The target is an HTH hxlR-type domain-containing protein from Lentzea, or possibly one domain of it. The site is largely helical, mixing nonpolar and charged side chains, and the binder is a helical miniprotein of 84 residues.

Target sequence: MTSLPYRIGDKWTAHVLRALHHDRRRFTELRAEIPVVTPKVLTETLRAMEREGTVTRTEYDENPPRVEYELTEQGHKLLGLLDLCCDWARENLVET

Starting binder: SNNMTPLEKARARFKRLQPYLISAVIQGMKTGDWKDVIKTLKAITGSSKSVRKMLMRLKKVDPELYEILIKEHEKQLAENGEEQ

Backbone model:
């Protein structure tokens, strides 16, 4: 089998990271930020990110309970590297 | 196509390689092996010199990760006989 751990949800990983950059979000808020993603694919992506340690799910003690997602420290590191690549490409291609 | 601008080519390359970068970073965080992150950044940027410039920007944002990655980058340069 391939040694590359790539799945369809990986393109949504970057979108989720960016949607969570500044604040924690509920599932419905994430869907609003990524309108093309289906609920099933978003759920699968979030669970993979939880398993990988880039996102954590927090249940707040409210009535009804509120569940939110936020980036872990590892999630912020991953997003930082992705943004670094984007910023580098933008600046270096324009500068030449 | 042959008519892509350099910017369009770089964006296409980053988009194509982004899943590999994601996997490599996760591997580095889990295992302490950051080799694939450096290799992927080199593939994305096109050169070891570009990787160094990129890592210098990381120094302000995440100096701990910068130290890890610059050490791995310098190790790979030495193994390949390249200059900084």
């Amino acid at each position: 089998m391939t040694s590359l751990p790539y799945r369809i949800g990986d393109k949504w990983t970057a979108h989720v990271l960016r949607a969570l950059h500044h604040d924690r979000r509920r599932f419905t808020e994430l869907r609003a930020e990524i309108p093309v993603v289906t609920p099933k694919v978003l759920t699968e992506t979030l669970r993979a990110m939880e398993r990988e340690g880039t996102v954590t799910r927090t249940e707040y003690d409210e009535n009804p309970p509120r569940v939110e997602y936020e980036l872990t420290e590892q999630g912020h590191k991953l997003l930082g590297l992705l943004d670094l690549c984007c910023d580098w490409a933008r600046e270096n291609l324009v500068e030449t | 196509s042959n008519n892509m601008t350099p910017l369009e080519k770089a964006r296409a390359r980053f988009k194509r390689l982004q899943p590999y970068l994601i996997s490599a970073v996760i591997q580095g965080m889990k295992t302490g092996d950051w080799k694939d992150v450096i290799k992927t950044l080199k593939a994305i940027t096109g050169s070891s010199k570009s990787v160094r410039k990129m890592l210098m920007r990381l120094k302000k944002v995440d100096p701990e990760l910068y130290e890890i990655l610059i050490k791995e980058h310098e190790k790979q340069l030495a193994e390949n006989g390249e200059e900084q």

Every structure here is a computer model, and every effect on binding is predicted from those models rather than measured. Each mutant is made from the template, the best binder so far, and compared with it.

Binder P6, in the first helix, grazes target L93. What does P to V at position 6 do?

Prediction: The mutant performs about as well as the template in silico and is set aside. Valine finds no lasting contact, suggesting that proline's light touch matters little.

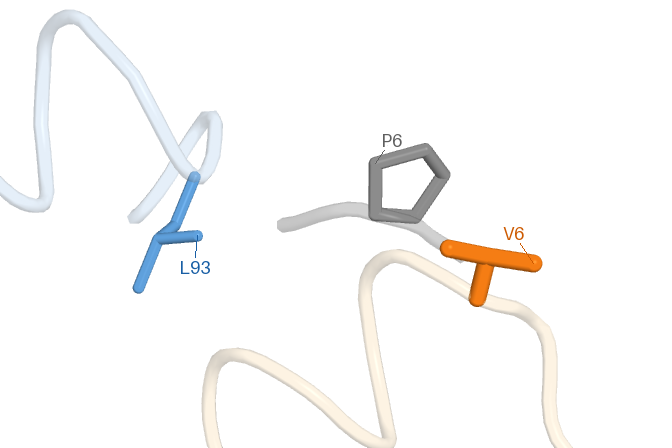
P to V at position 6 near target L93, with the old side chain gray, the new one orange and the target blue. Only one of the repeated predictions is pictured each time, with dashes for its possible hydrogen bonds; the discussion ignores those that don't recur across predictions.

Binder L41 and I44 brush target C85, while L58 rests on target L84. What about L to F at position 41, I to M at position 44 and L to F at position 58 together?

Prediction: The combination is computed to be neutral, so the template stays. F41 and M44 settle against target C85, and F58 reaches target L81 as well as L84, but the extra packing brings no evident benefit.

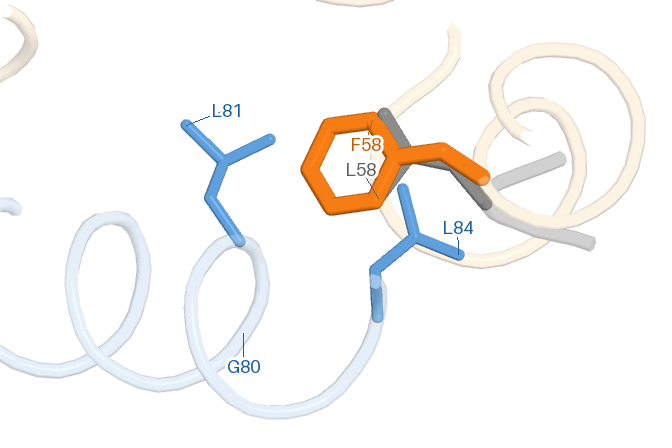
L to F at position 58, with target G80, L81 and L84.

How does L to F at position 58 fare alone, replacing the leucine that lies against target L84?

Prediction: Modelled binding hardly changes, and leucine stays. The ring again adds target L81, but binder R57 loses its contact with target L84, perhaps offsetting the gain.

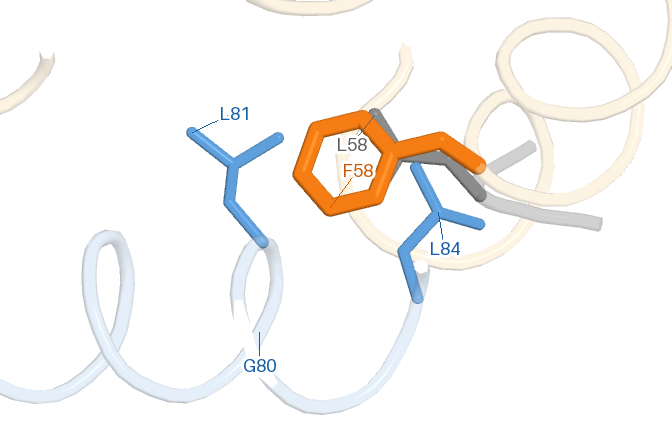
L to F at position 58 beside target L81 and L84.

What if the proline at the edge of target L93 gives way to a charged residue, with P to K at position 6?

Prediction: This mutant is level with the template in silico and is not kept. Lysine forms a salt bridge with target E95, possibly too exposed to water to add much.

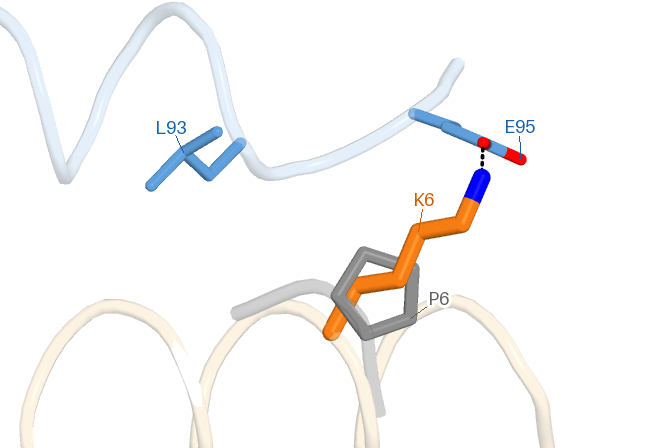
P to K at position 6, with target L93 and E95.

Binder M54, in the third helix, lies against target L84, C85 and W88. What follows from M to I at position 54?

Prediction: The mutant outperforms the template in silico and takes its place. Isoleucine keeps target C85 and W88 but gives up L84. Being branched and less flexible than methionine, it may fit this nonpolar patch at a smaller cost in lost motion.

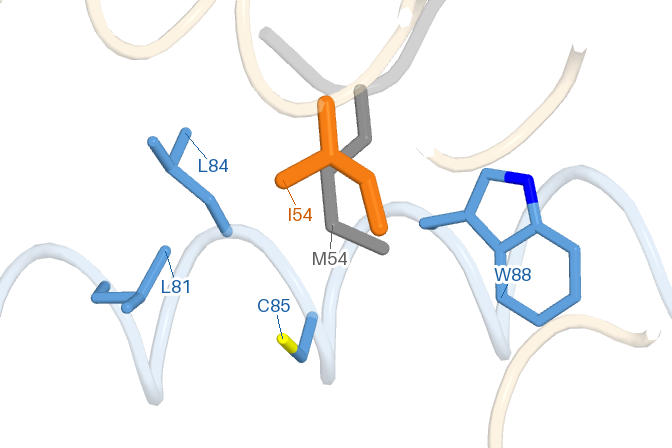
M to I at position 54, with target L84, C85 and W88.

Binder L21, D36 and S50 touch target L82, P5 and W88, respectively. What comes of L to H at position 21, D to E at position 36 and S to V at position 50?

Prediction: This is a far poorer predicted binder, and it is dropped. It cannot be placed reliably on the target, so its contacts are unknown. A polar histidine facing nonpolar surface is a plausible cause, though no substitution is tested alone.

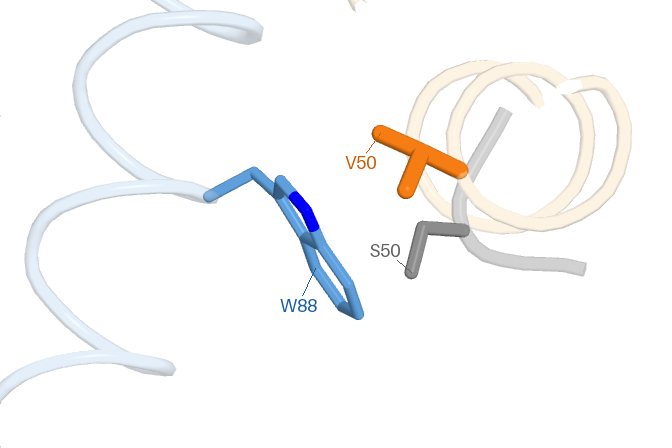
S to V at position 50, with target W88.

Binder A10 meets target L93, S50 meets target W88, and R57 lies on target L84 while forming a salt bridge with E91. What about A to I at position 10, S to Y at position 50 and R to Y at position 57?

Prediction: The set is predicted to destabilize the complex greatly and is discarded. I10 only skims target W88, Y50 leans on it, and Y57 contacts target L84, W88 and E91, hydrogen bonding to the last. Losing the salt bridge or crowding the tryptophan could be responsible.

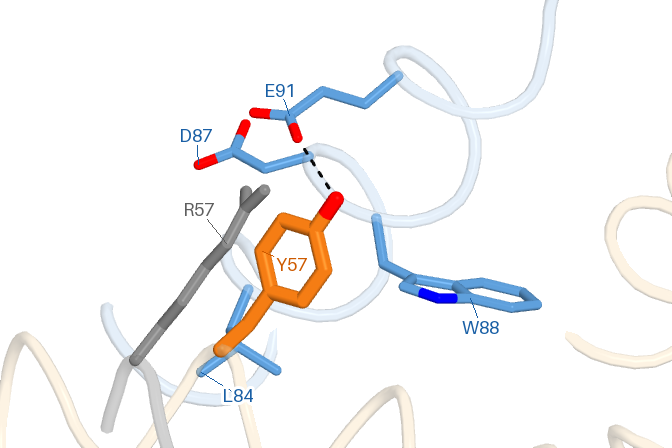
R to Y at position 57, with target L84, W88 and E91.

Binder Q18, in the first helix, hydrogen bonds to target R18 and touches target L82. How does Q to R at position 18 fare?

Prediction: The substitution is computed to be roughly neutral and is left behind. The new arginine lies against target A14 instead, so glutamine's contacts seem replaceable.

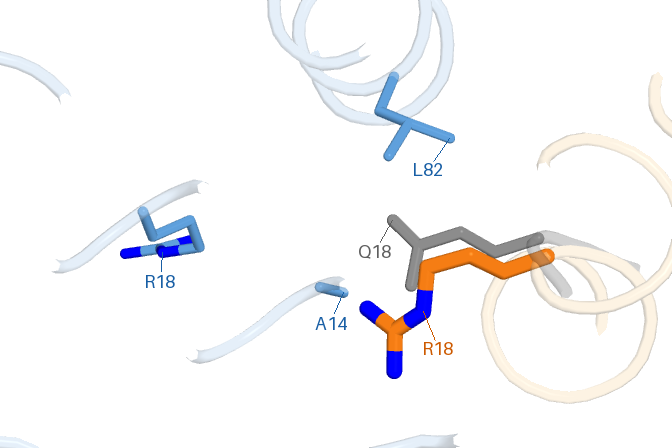
Q to R at binder position 18, with target A14, R18 and L82.

Binder V61, in the third helix, has no consistent partner on the target. What does V to K at position 61 do?

Prediction: Computed binding is much the same, and valine remains. Lysine reaches target L84, apparently a contact of little value.

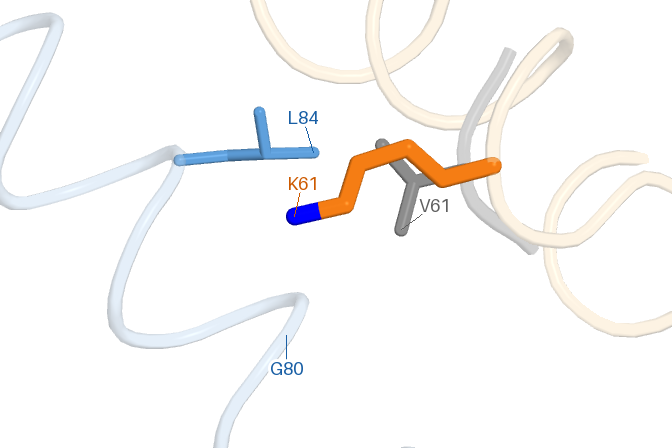
V to K at position 61, with target G80 and L84.

Binder M29, late in the first helix, rests on target Q74. What is the effect of M to F at position 29?

Prediction: The substitution is predicted to stabilize the complex, and F29 joins I54 in the template. Phenylalanine contacts both Q74 and K77 of the target. Its flat, nonpolar ring probably covers the hydrocarbon stems of these side chains better.

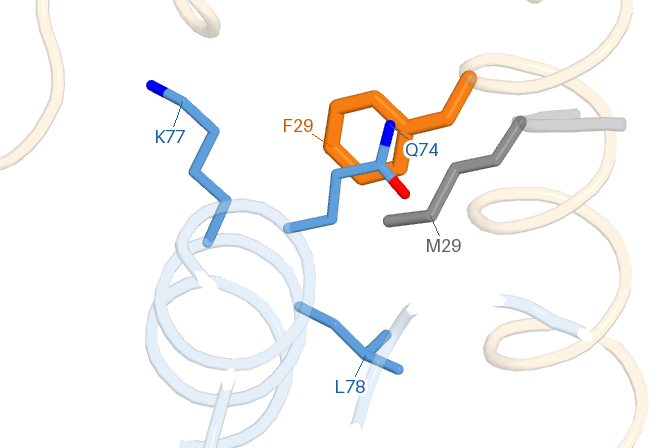
M to F at position 29, with target Q74, K77 and L78.

In this template, binder R11 in the first helix makes no lasting target contact. What about R to V at position 11?

Prediction: The mutant roughly ties with the template in silico, and arginine stays. Valine only grazes target A89, probably too lightly to matter.

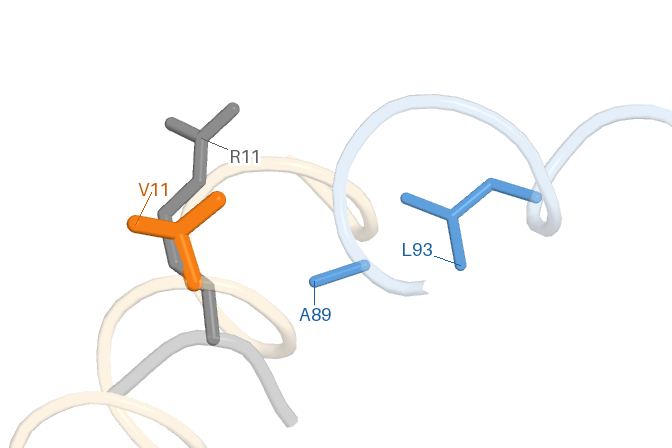
R to V at position 11, with target A89 and L93.

Binder S23 brushes target R7, F29 covers target Q74 and K77, and the loop residue D62 forms a salt bridge with that lysine. What follows from S to Q at position 23, F to S at position 29 and D to Y at position 62?

Prediction: The mutant underperforms by a wide margin in silico and is dropped. Q23 makes only faint contacts, S29 hydrogen bonds to target Q74, and Y62 touches target K77 and bonds to the backbone of H76. These likely fail to replace the ring and negative charge around the lysine.

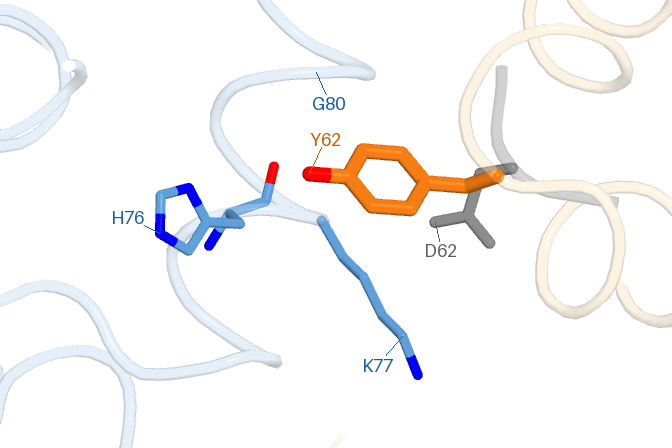
D to Y at position 62, with target H76, K77 and G80.

Binder Q27 has no regular partner, F29 meets target Q74 and K77, and I54 meets target C85 and W88. What about Q to F at position 27, F to H at position 29 and I to A at position 54?

Prediction: The trio is computed to be strongly unfavorable, and the template stands. The binder shifts, putting F27 on target R7, H29 on target Q74 and L78, and A54 on target W88 alone. Reduced nonpolar packing at positions 29 and 54 may be the cause, though F27 could contribute.

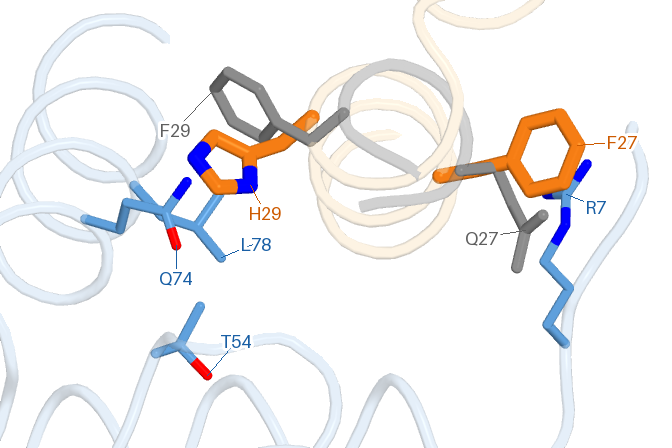
F to H at position 29 and Q to F at position 27, with the old binder overlaid on the new pose near target R7, Q74 and L78.

Binder F14, in the first helix, sits against target C85 and C86. What does F to I at position 14 do?

Prediction: The result is a comparable predicted binder, which is not adopted. Isoleucine retains target C86, suggesting that a smaller nonpolar group can serve here.

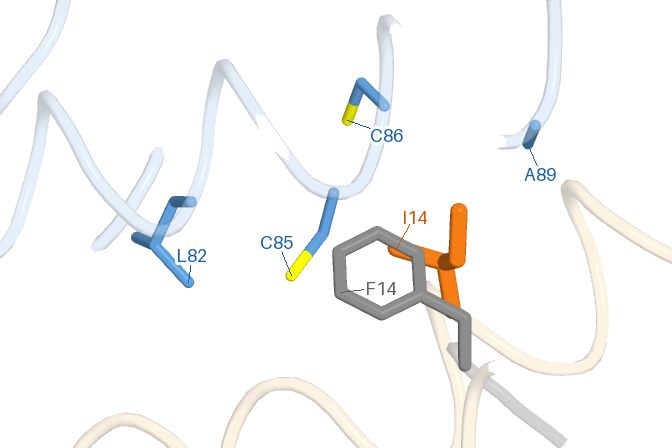
F to I at position 14, with target C85, C86 and A89.

Binder I26 touches target E52 and T54, whereas binder R11 and K30 lack stable contacts. How do R to L at position 11, I to K at position 26 and K to F at position 30 fare?

Prediction: They give a poorer predicted binder and are discarded. K26 forms salt bridges with target D10 and E52, L11 skims target A89, and F30 finds no partner. The charge pairs may not repay the cost of stripping water from lysine, but its effect is not isolated.

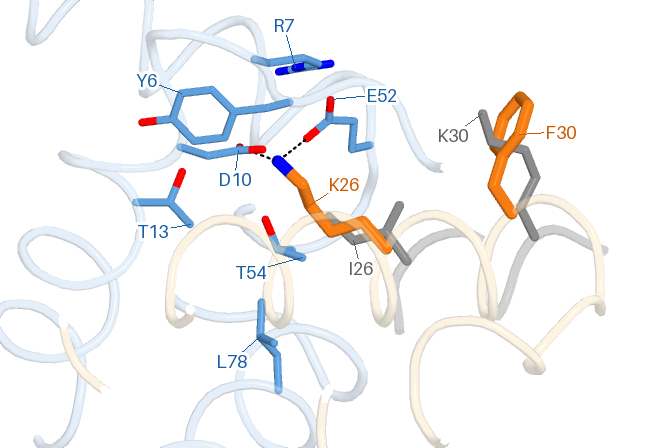
I to K at position 26 and K to F at position 30, with target D10, E52 and T54.

Binder S23, in the first helix, just reaches target R7. What happens with S to N at position 23?

Prediction: Little changes in silico, so serine stays. Asparagine lightly touches target P5 and Y6, consistent with a peripheral position.

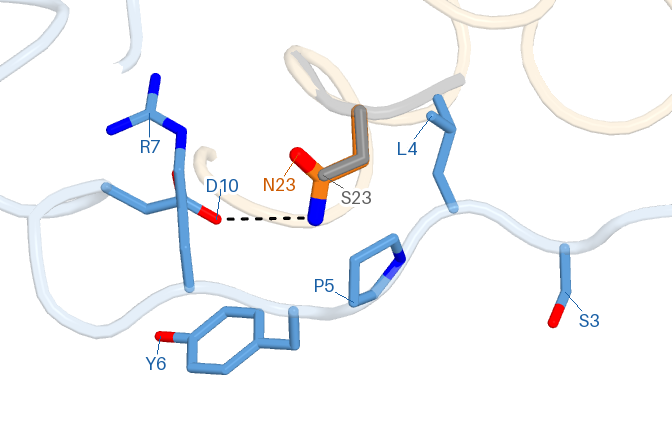
S to N at position 23, with target P5, Y6 and R7.

Binder P19 grazes target D10. In the fourth helix, E64 forms a salt bridge with target K77 but lies near the like-charged E73, and binder L65 brushes the same lysine. What about P to G at position 19, E to Y at position 64 and L to M at position 65?

Prediction: This is a better predicted binder, and all three substitutions enter the template. Y64 and M65 both press against target K77, while G19 skims target Y6 and D10. Relief of charge repulsion, closer packing or removal of a helical proline could each help, and their shares cannot be separated.

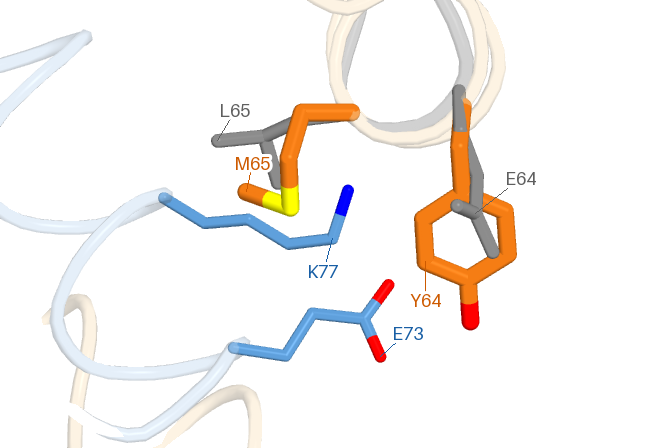
E to Y at position 64 and L to M at position 65, with target E73 and K77.

Binder R57, in the third helix, lies on target L84 and pairs with target E91. What does R to K at position 57 do?

Prediction: The substitution is computed to make little difference, and arginine is retained. Lysine keeps target L84 without the salt bridge, suggesting that the bridge is dispensable.

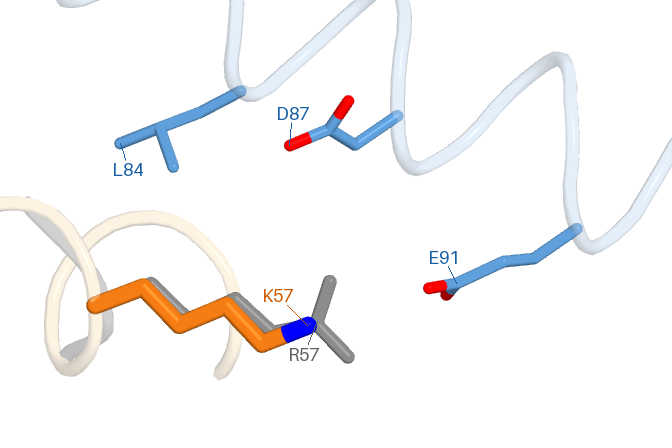
R to K at position 57, with target L84, D87 and E91.

The best design overall carries G19, F29, I54, Y64 and M65. It is a far better predicted binder than the start, and its interface is modelled with confidence.

Final binder: SNNMTPLEKARARFKRLQGYLISAVIQGFKTGDWKDVIKTLKAITGSSKSVRKILMRLKKVDPYMYEILIKEHEKQLAENGEEQ

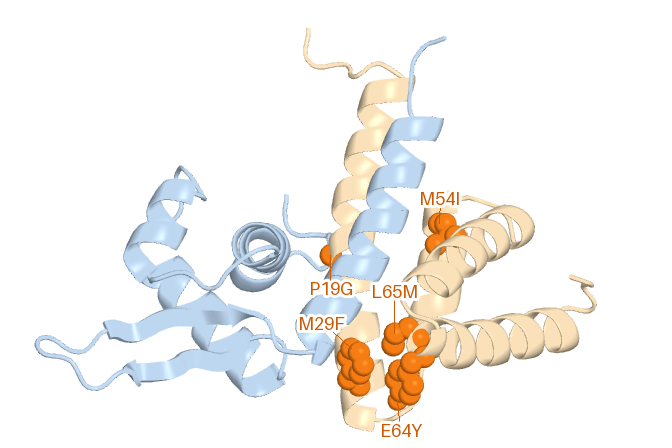
The final complex, with the target pale blue, the binder pale orange and side chains that differ from the start as orange spheres.

What does this target want from a binder?

The predictions favor a nonpolar face on the first helix, where binder L7, F14, L21, I22, V25 and I26 cover a target surface including L78, L81, L82, C85 and L93. They prefer phenylalanine at position 29 against target Q74 and K77, and isoleucine at position 54 against target W88, which binder I44 and T45 also touch. Binder R57 and L58 cover target L84, with lysine and phenylalanine tolerated, respectively. Around target K77, the favored arrangement is a salt bridge from D62 with packing from Y64 and M65, a pair tested only alongside G19.

The predictions disfavor mutants with polar residues at positions 21, 26 or 29, alanine at 54, tyrosine at 62, or several bulky additions near target W88, although each warning comes from combined substitutions. Extra contacts or salt bridges at the rim bring little predicted gain on their own.